The target was a DUF2188 domain-containing protein from Bacilli, possibly just one domain of it. Its binding site combined strand residues, neighbouring loops and a helical stretch, with aromatic and aliphatic side chains set among charged ones.

Target sequence: MADQRQNHNDREDYFEERAGTDNARYHAVPHDEGGWAVKKEGEDRPVFTTNSKSEAADEAKKRAEEAGTMAILHNEHGRIEDQLNYQDK

Starting design, a 93-residue minibinder: SKYDDPEAFRLMMKIRDAVEELLESGNEEALEKIIKLAIEKLPTEENVNAIISVVGMSSKLDKELLEKIAKALKKKGFEESAKEVEKLIEKKS

Computed backbone of the complex, before any changes:
Amino acid sequence: MADQRQNHNDREDYFEERAGTDNARYHAVPHDEGGWAVKKEGEDRPVFTTNSKSEAADEAKKRAEEAGTMAILHNEHGRIEDQLNYQDK
Amino acid sequence: SKYDDPEAFRLMMKIRDAVEELLESGNEEALEKIIKLAIEKLPTEENVNAIISVVGMSSKLDKELLEKIAKALKKKGFEESAKEVEKLIEKKS
Repeated sequence: MADQRQNHNDREDYFEERAGTDNARYHAVPHDEGGWAVKKEGEDRPVFTTNSKSEAADEAKKRAEEAGTMAILHNEHGRIEDQLNYQDK
Repeated sequence: SKYDDPEAFRLMMKIRDAVEELLESGNEEALEKIIKLAIEKLPTEENVNAIISVVGMSSKLDKELLEKIAKALKKKGFEESAKEVEKLIEKKS
């Protein structure tokens, strides 16, 4: 039963379209007890944890570059400080 | 722990995507609504700060909208986020 192809104006799930795919972005974010984590969009658990902000940033960039997606780097207050786009690589 | 909440992260990212899209389209009415949703629904100020930083990347936002956002942040007790929005308001001289 796959003949109900419709134009849909539903755009609330743009995140869901990339989550768990090669287009999923990687975030370096604050984590418990002053630590840091790398989170892949669509994953429930961090893919990497560390006590070092710079190590988390480097790991997020490495994974994003390998996947051909974006690294999104947050500061200790949660603000996005940098975004690196590897999608043309 | 507040950093280990996958539902909060998913909601933050969905809101971030919507904010980016609305900034590009210039739909300020919808933008106000979605940002107020973020303030009400995201469990941490850090999550809201991520959304505010996306707003801060745009130079196109109306000063009146930013004032409404700052007021909502203060009412919620999100002082760090409110300070960031106030900086954006000051730059629109």

All structures and binding outcomes here were predicted from models, and none was measured.

At the start, binder helix 1 lay against target F15, H27 and K39, while helix 3 followed the target loop from H77 to I80. A script chose the mutations and applied each set to the best design so far, the incumbent. Mutations always refer to the binder.

In trial 1, the modelled complex carrying R10I, E21L and E46K appeared far less stable than the starting one. Binder R10 had rested against target F15, and binder E46 against target H77 and G78, while binder E21 had no lasting contact. The variant could not be placed reliably, and no single mutation could be blamed.

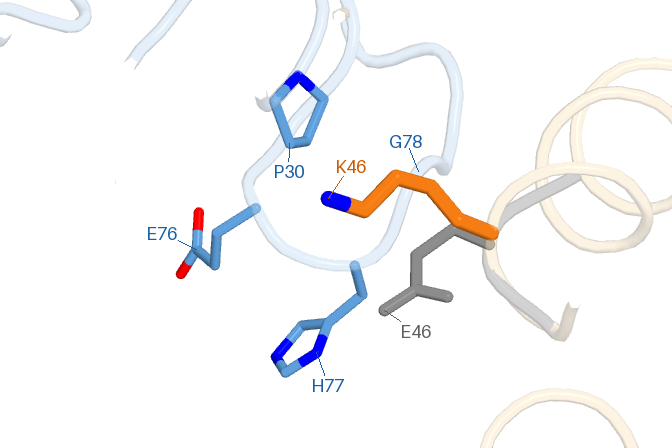
E46K is overlaid on the earlier pose near target P30, H77 and G78, with the old side chain gray, the new one orange and target residues blue. The close-ups each come from a single predicted structure, whose polar contacts are dashed; the description keeps to bonds found in a majority of the models.

In trial 2, F9Q was expected to bind far more weakly than the incumbent. Binder F9, in helix 1, had sat against target H27 and K39, and with glutamine no convincing binding arrangement emerged. A flexible polar amide was probably a poor substitute for a flat, nonpolar ring against histidine and the lysine's carbon chain.

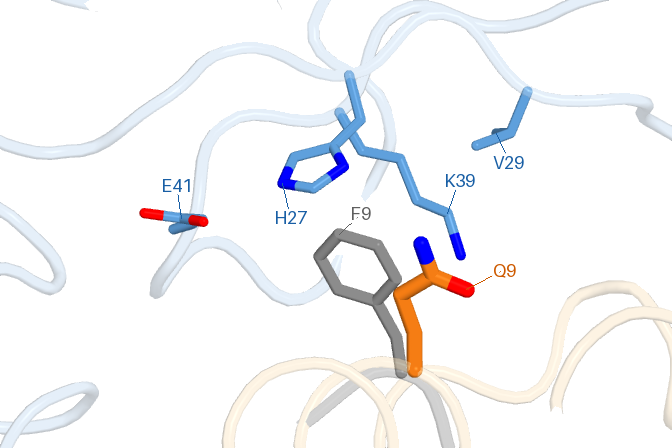
F9Q is overlaid on the earlier pose beside target H27, V29 and K39.

Trial 3 evaluated R10W, which badly hurt predicted binding. Tryptophan might seem a natural partner for target F15, which the arginine had touched, but the variant had no dependable pose. The rigid ring may have fitted poorly, and it removed a positive charge near target E16 and E41.

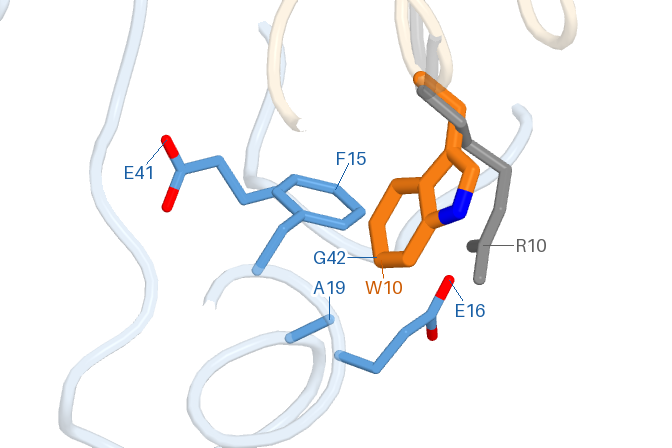
R10W is overlaid on the earlier pose near target F15, E16 and E41.

In trial 4, the computed affinity of R16Y was higher than the incumbent's. Binder R16, in helix 1, had touched target I72 and I80 and hydrogen-bonded to target Q83, but lay close to the positive target R25. Tyrosine kept the I80 contact and the hydrogen bond, and also packed against Q83. Relief of charge repulsion plausibly explained the gain, and R16Y was carried forward.

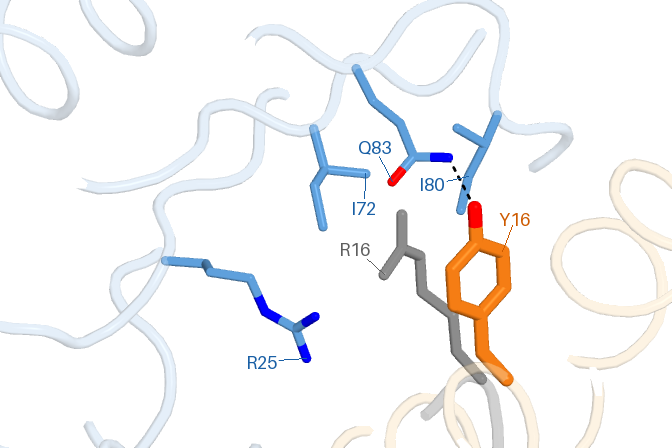
R16Y is shown with target R25, I72, I80 and Q83.

If M12S was made, trial 5 predicted, the binder would bind far worse. Binder M12 had only grazed target H74, yet the serine variant found no trustworthy placement. That small contact hardly explained the loss, so perhaps methionine supported helix 1 within the binder's own fold.

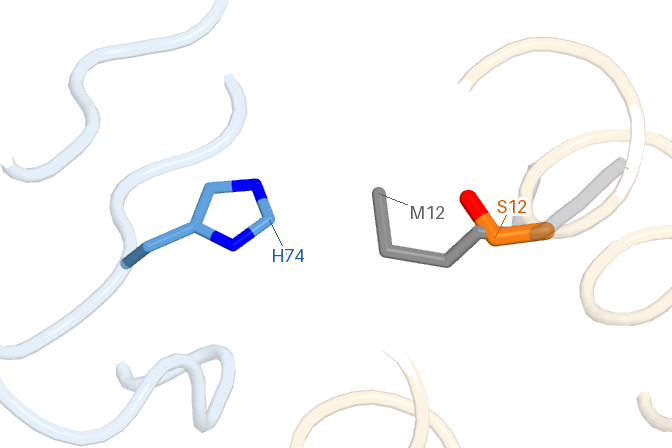
M12S is overlaid on the earlier pose next to target H74.

When S1H was introduced in trial 6, modelled binding declined. The binder's first residue went from resting against target D32 to making a backbone hydrogen bond with it. Further along, binder R10 and M13 lost contact with target F15, and R10 lost its salt bridge to target E16, which may have outweighed the new bond.

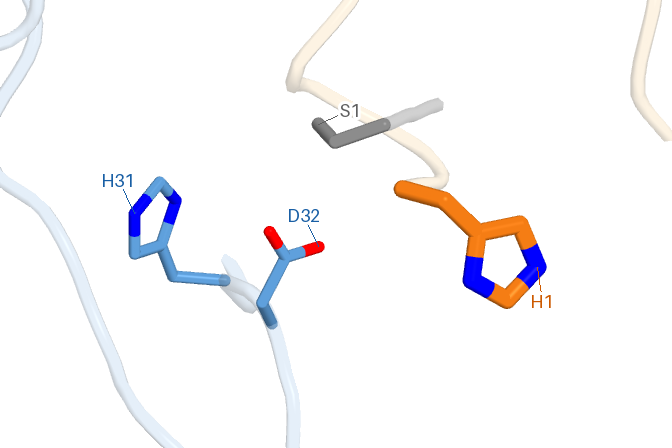
S1H is shown beside target H31 and D32.

Carrying I35V, the modelled complex in trial 7 appeared more stable than the incumbent. Neither side chain at this helix 2 position made steady contact with the target. Elsewhere, binder Y16 gained contact with target I72, and target I80 gained binder M57 as a partner while losing binder S53. The smaller residue may have let the helices settle differently. I35V was kept.

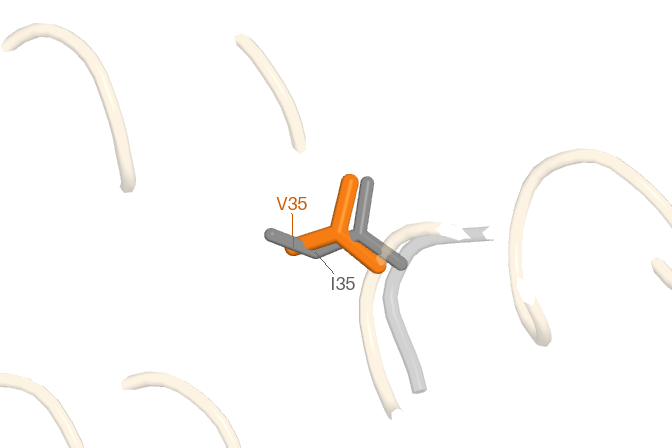
I35V is shown with no target residue near enough to draw.

In trial 8, the variant with M12I, E46D and M57Q was expected to bind far more weakly. Binder M12 had brushed target H74, while binder E46 and M57 had touched target H77 and I80 respectively. No reliable pose remained. Isoleucine and aspartate suit helices less well than the residues they replaced, and glutamine is more polar than methionine, but these possible costs could not be separated.

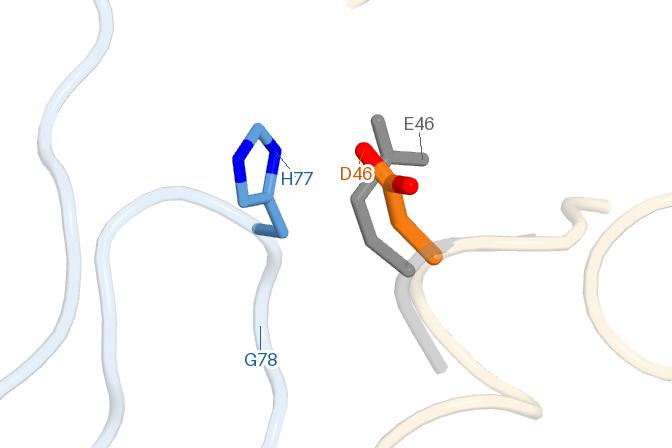
E46D is shown near target H77 and G78.

Trial 9 evaluated E20M with E46M, which helped predicted binding. Binder position 20 only skimmed target Q83 before and after. In helix 3, binder E46 had touched target H77, whereas methionine also reached target P30 and G78. A flexible nonpolar chain plausibly suited that patch, although neither mutation was tested alone. Both joined the incumbent.

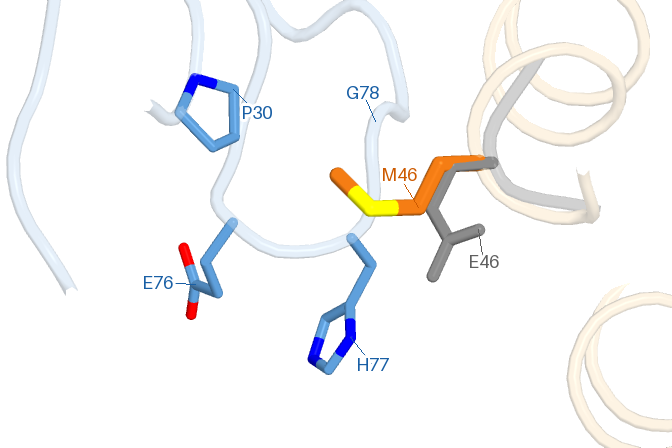
E46M is shown with target P30, E76, H77 and G78.

In trial 10, the computed affinity of I51V was lower than the incumbent's. This helix 3 position had no lasting target contact in either form. However, binder Y16 lost its packing against target I72 and Q83, binder V54 lost target I80, and binder D4 approached the similarly charged target D32. Altered internal packing may have shifted the binding face.

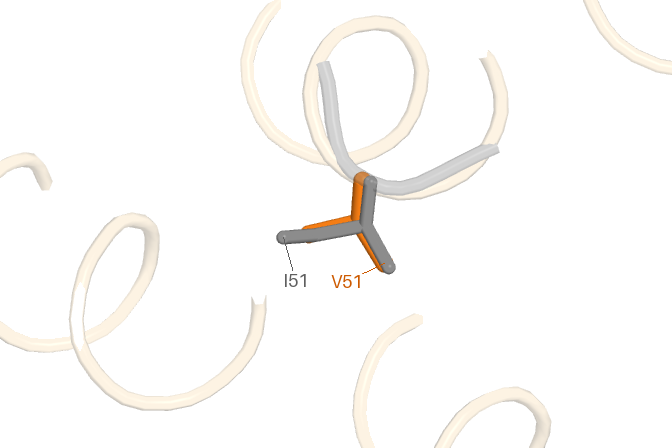
I51V is shown with no target residue within drawing range.

If K92L was made, trial 11 predicted, the binder would bind about equally well. Neither lysine nor leucine at this helix 5 position engaged the target, and a lost contact between binder K14 and target F15 seemed to matter little. The incumbent stayed.

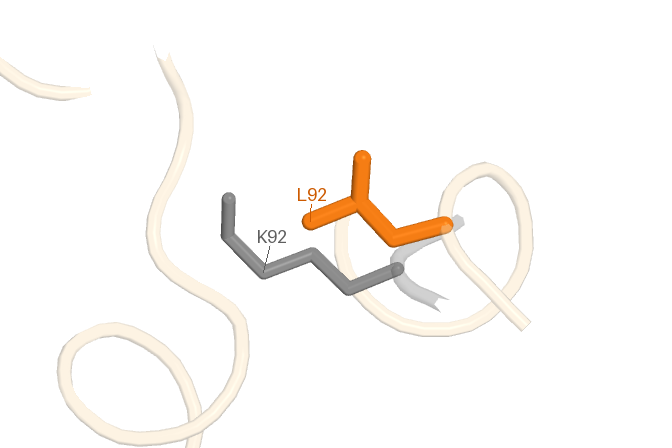
K92L is shown with no target residue close enough to include.

When F9Q was introduced into the updated incumbent in trial 12, modelled binding fell sharply. The phenylalanine had by then been touching target V29 as well as H27 and K39, and glutamine again left no credible pose. The gains elsewhere had apparently not made the ring dispensable.

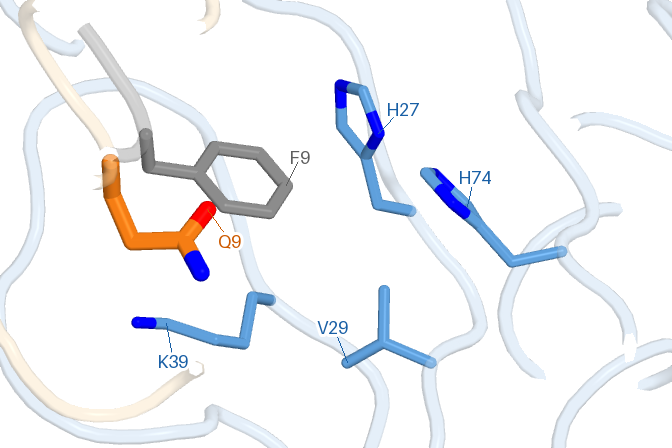
F9Q is shown with target H27, V29, K39 and H74.

Carrying F9Y, D17E and A50L, the modelled complex in trial 13 appeared far less stable than the incumbent. Besides the ring contacts of binder F9, binder D17 had touched target Y14 and formed a salt bridge with target R25, and binder A50 had sat against target I80. The variant could not be positioned with confidence. Each mutation enlarged an interface residue, so crowding was possible, with no clear culprit.

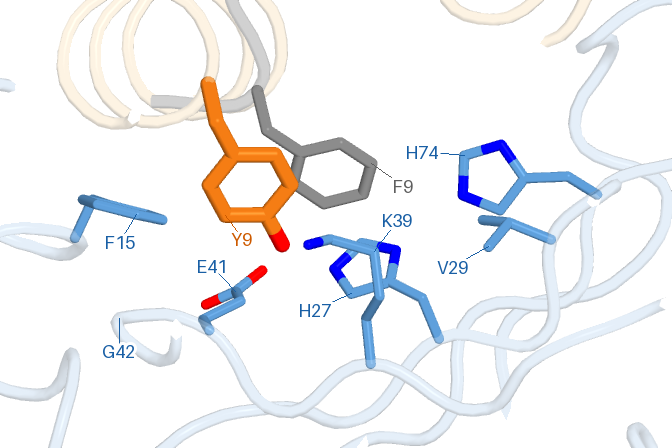
F9Y is overlaid on the earlier pose near target F15, H27, V29 and K39.

In trial 14, S53P was expected to bind far more weakly than the incumbent. Binder S53 had touched target R79 and hydrogen-bonded to the backbone of target I80. Proline kept the R79 contact but lost the bond, and the salt bridge from binder R10 to target E16 also disappeared. The missing hydroxyl and proline's tendency to distort a helix probably both contributed.

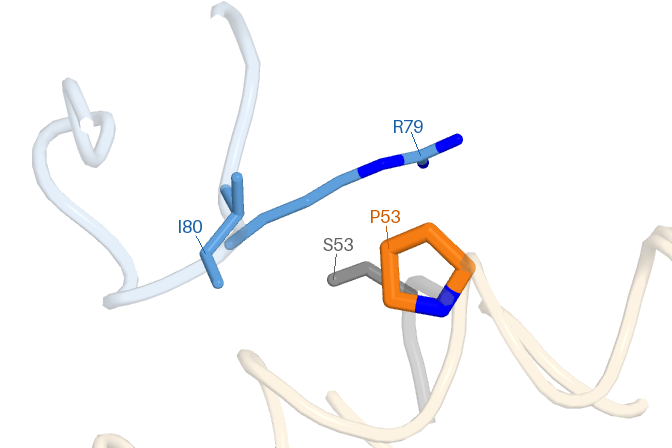
S53P is shown near target R79 and I80, with the old binder overlaid on the new pose.

Trial 15 evaluated V19A, I51V and L65V, which together helped predicted binding. These positions, in helices 1, 3 and 4, had no steady target contact before or after. Binder S1 gained a hydrogen bond to target D32, and binder Y3 and N49 gained packing against target K39 and H77 respectively, while some other contacts were lost. These shifts did not clearly explain the result. Since I51V alone had been unfavorable, its companions presumably offset or changed its effect. All three were kept.

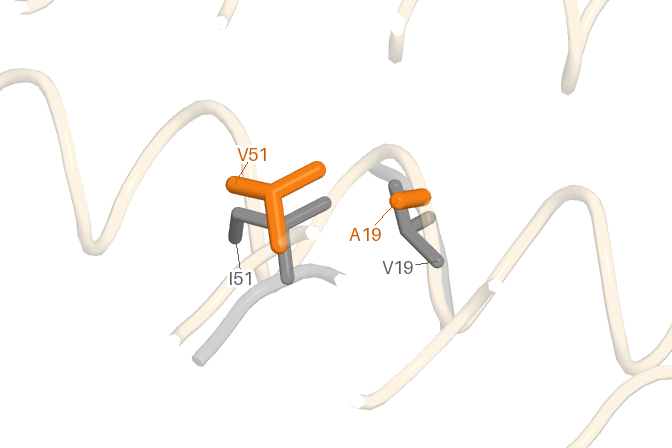
V19A and I51V are shown with no target residue near enough to draw.

In trial 16, the computed affinity of F9Y was lower than the incumbent's. Tyrosine preserved the packing against target H27 and K39 and added a hydrogen bond to H27, while binder Y3 lost its contact with K39. Burying the hydroxyl may have cost more than the bond repaid. The loss was milder than with glutamine, consistent with a site that preferred a ring, and a nonpolar one most of all.

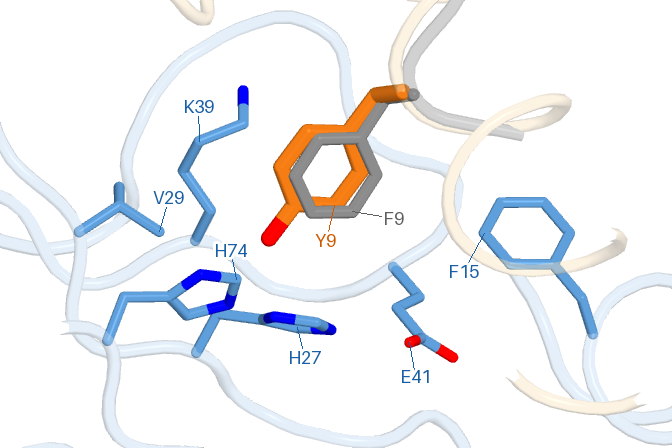
F9Y is shown among target F15, H27, V29 and K39.

If K14R, E24N and E84K were made, trial 17 predicted, the binder would bind about equally well. At binder position 14, arginine kept the salt bridge to target E16 and added one to target D13, along with packing on target F15 and E16, but lost the hydrogen bond to the backbone of target E12. Binder position 24 stayed out of contact. Binder K84 still touched target R79 but brought a like charge close to it. Gains and losses may have cancelled, and the set was not kept.

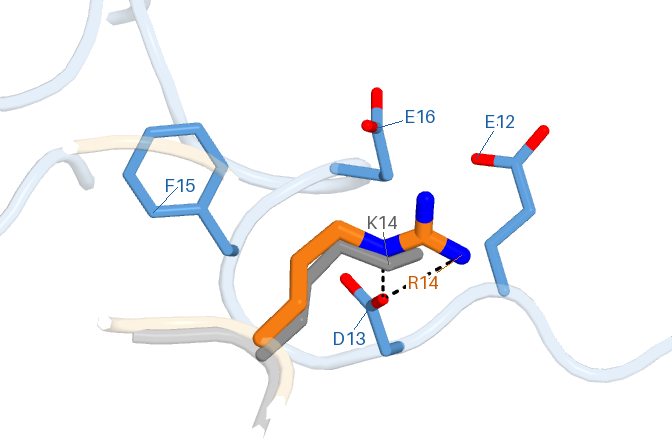
K14R is shown with target E12, D13, F15 and E16.

The best design overall came from trial 15. It carried R16Y, V19A, E20M, I35V, E46M, I51V and L65V, and was predicted to bind far better than the start, with a confidently modelled interface.

Final sequence: SKYDDPEAFRLMMKIYDAAMELLESGNEEALEKIVKLAIEKLPTEMNVNAVISVVGMSSKLDKEVLEKIAKALKKKGFEESAKEVEKLIEKKS

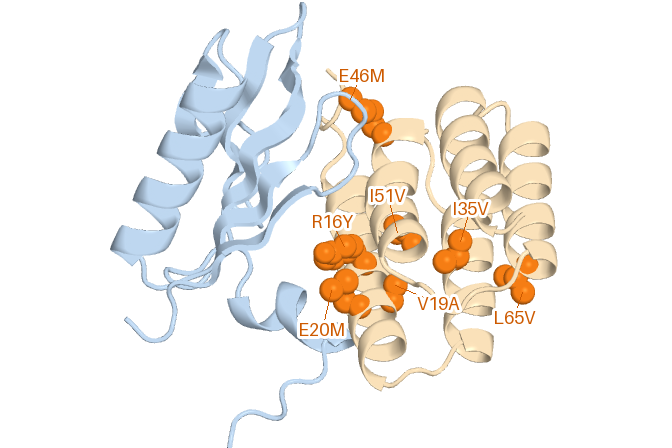
The whole final complex is shown with the target pale blue, the binder pale orange and side chains that differ from the start as orange spheres.

On binder helix 1, the predictions favored phenylalanine at 9 against target H27 and K39, and a neutral tyrosine at 16 against target I80 and Q83. The best design also retained binder R10 and K14 facing target E16, binder M13 on target F15 and H27, and binder D17 paired with target R25. On helix 3, it held target H77 to I80 through hydrogen bonds from binder N49 and S53, a small alanine at 50 and a methionine at 46, the last favored only in combination with E20M.

The predictions argued against polar replacements at binder position 9, tryptophan at 10, serine at 12, histidine at 1, proline at 53 and, probably, positive charge beside target R25. Smaller nonpolar residues away from the interface were sometimes favored, but that depended on the position and on the mutations that accompanied them.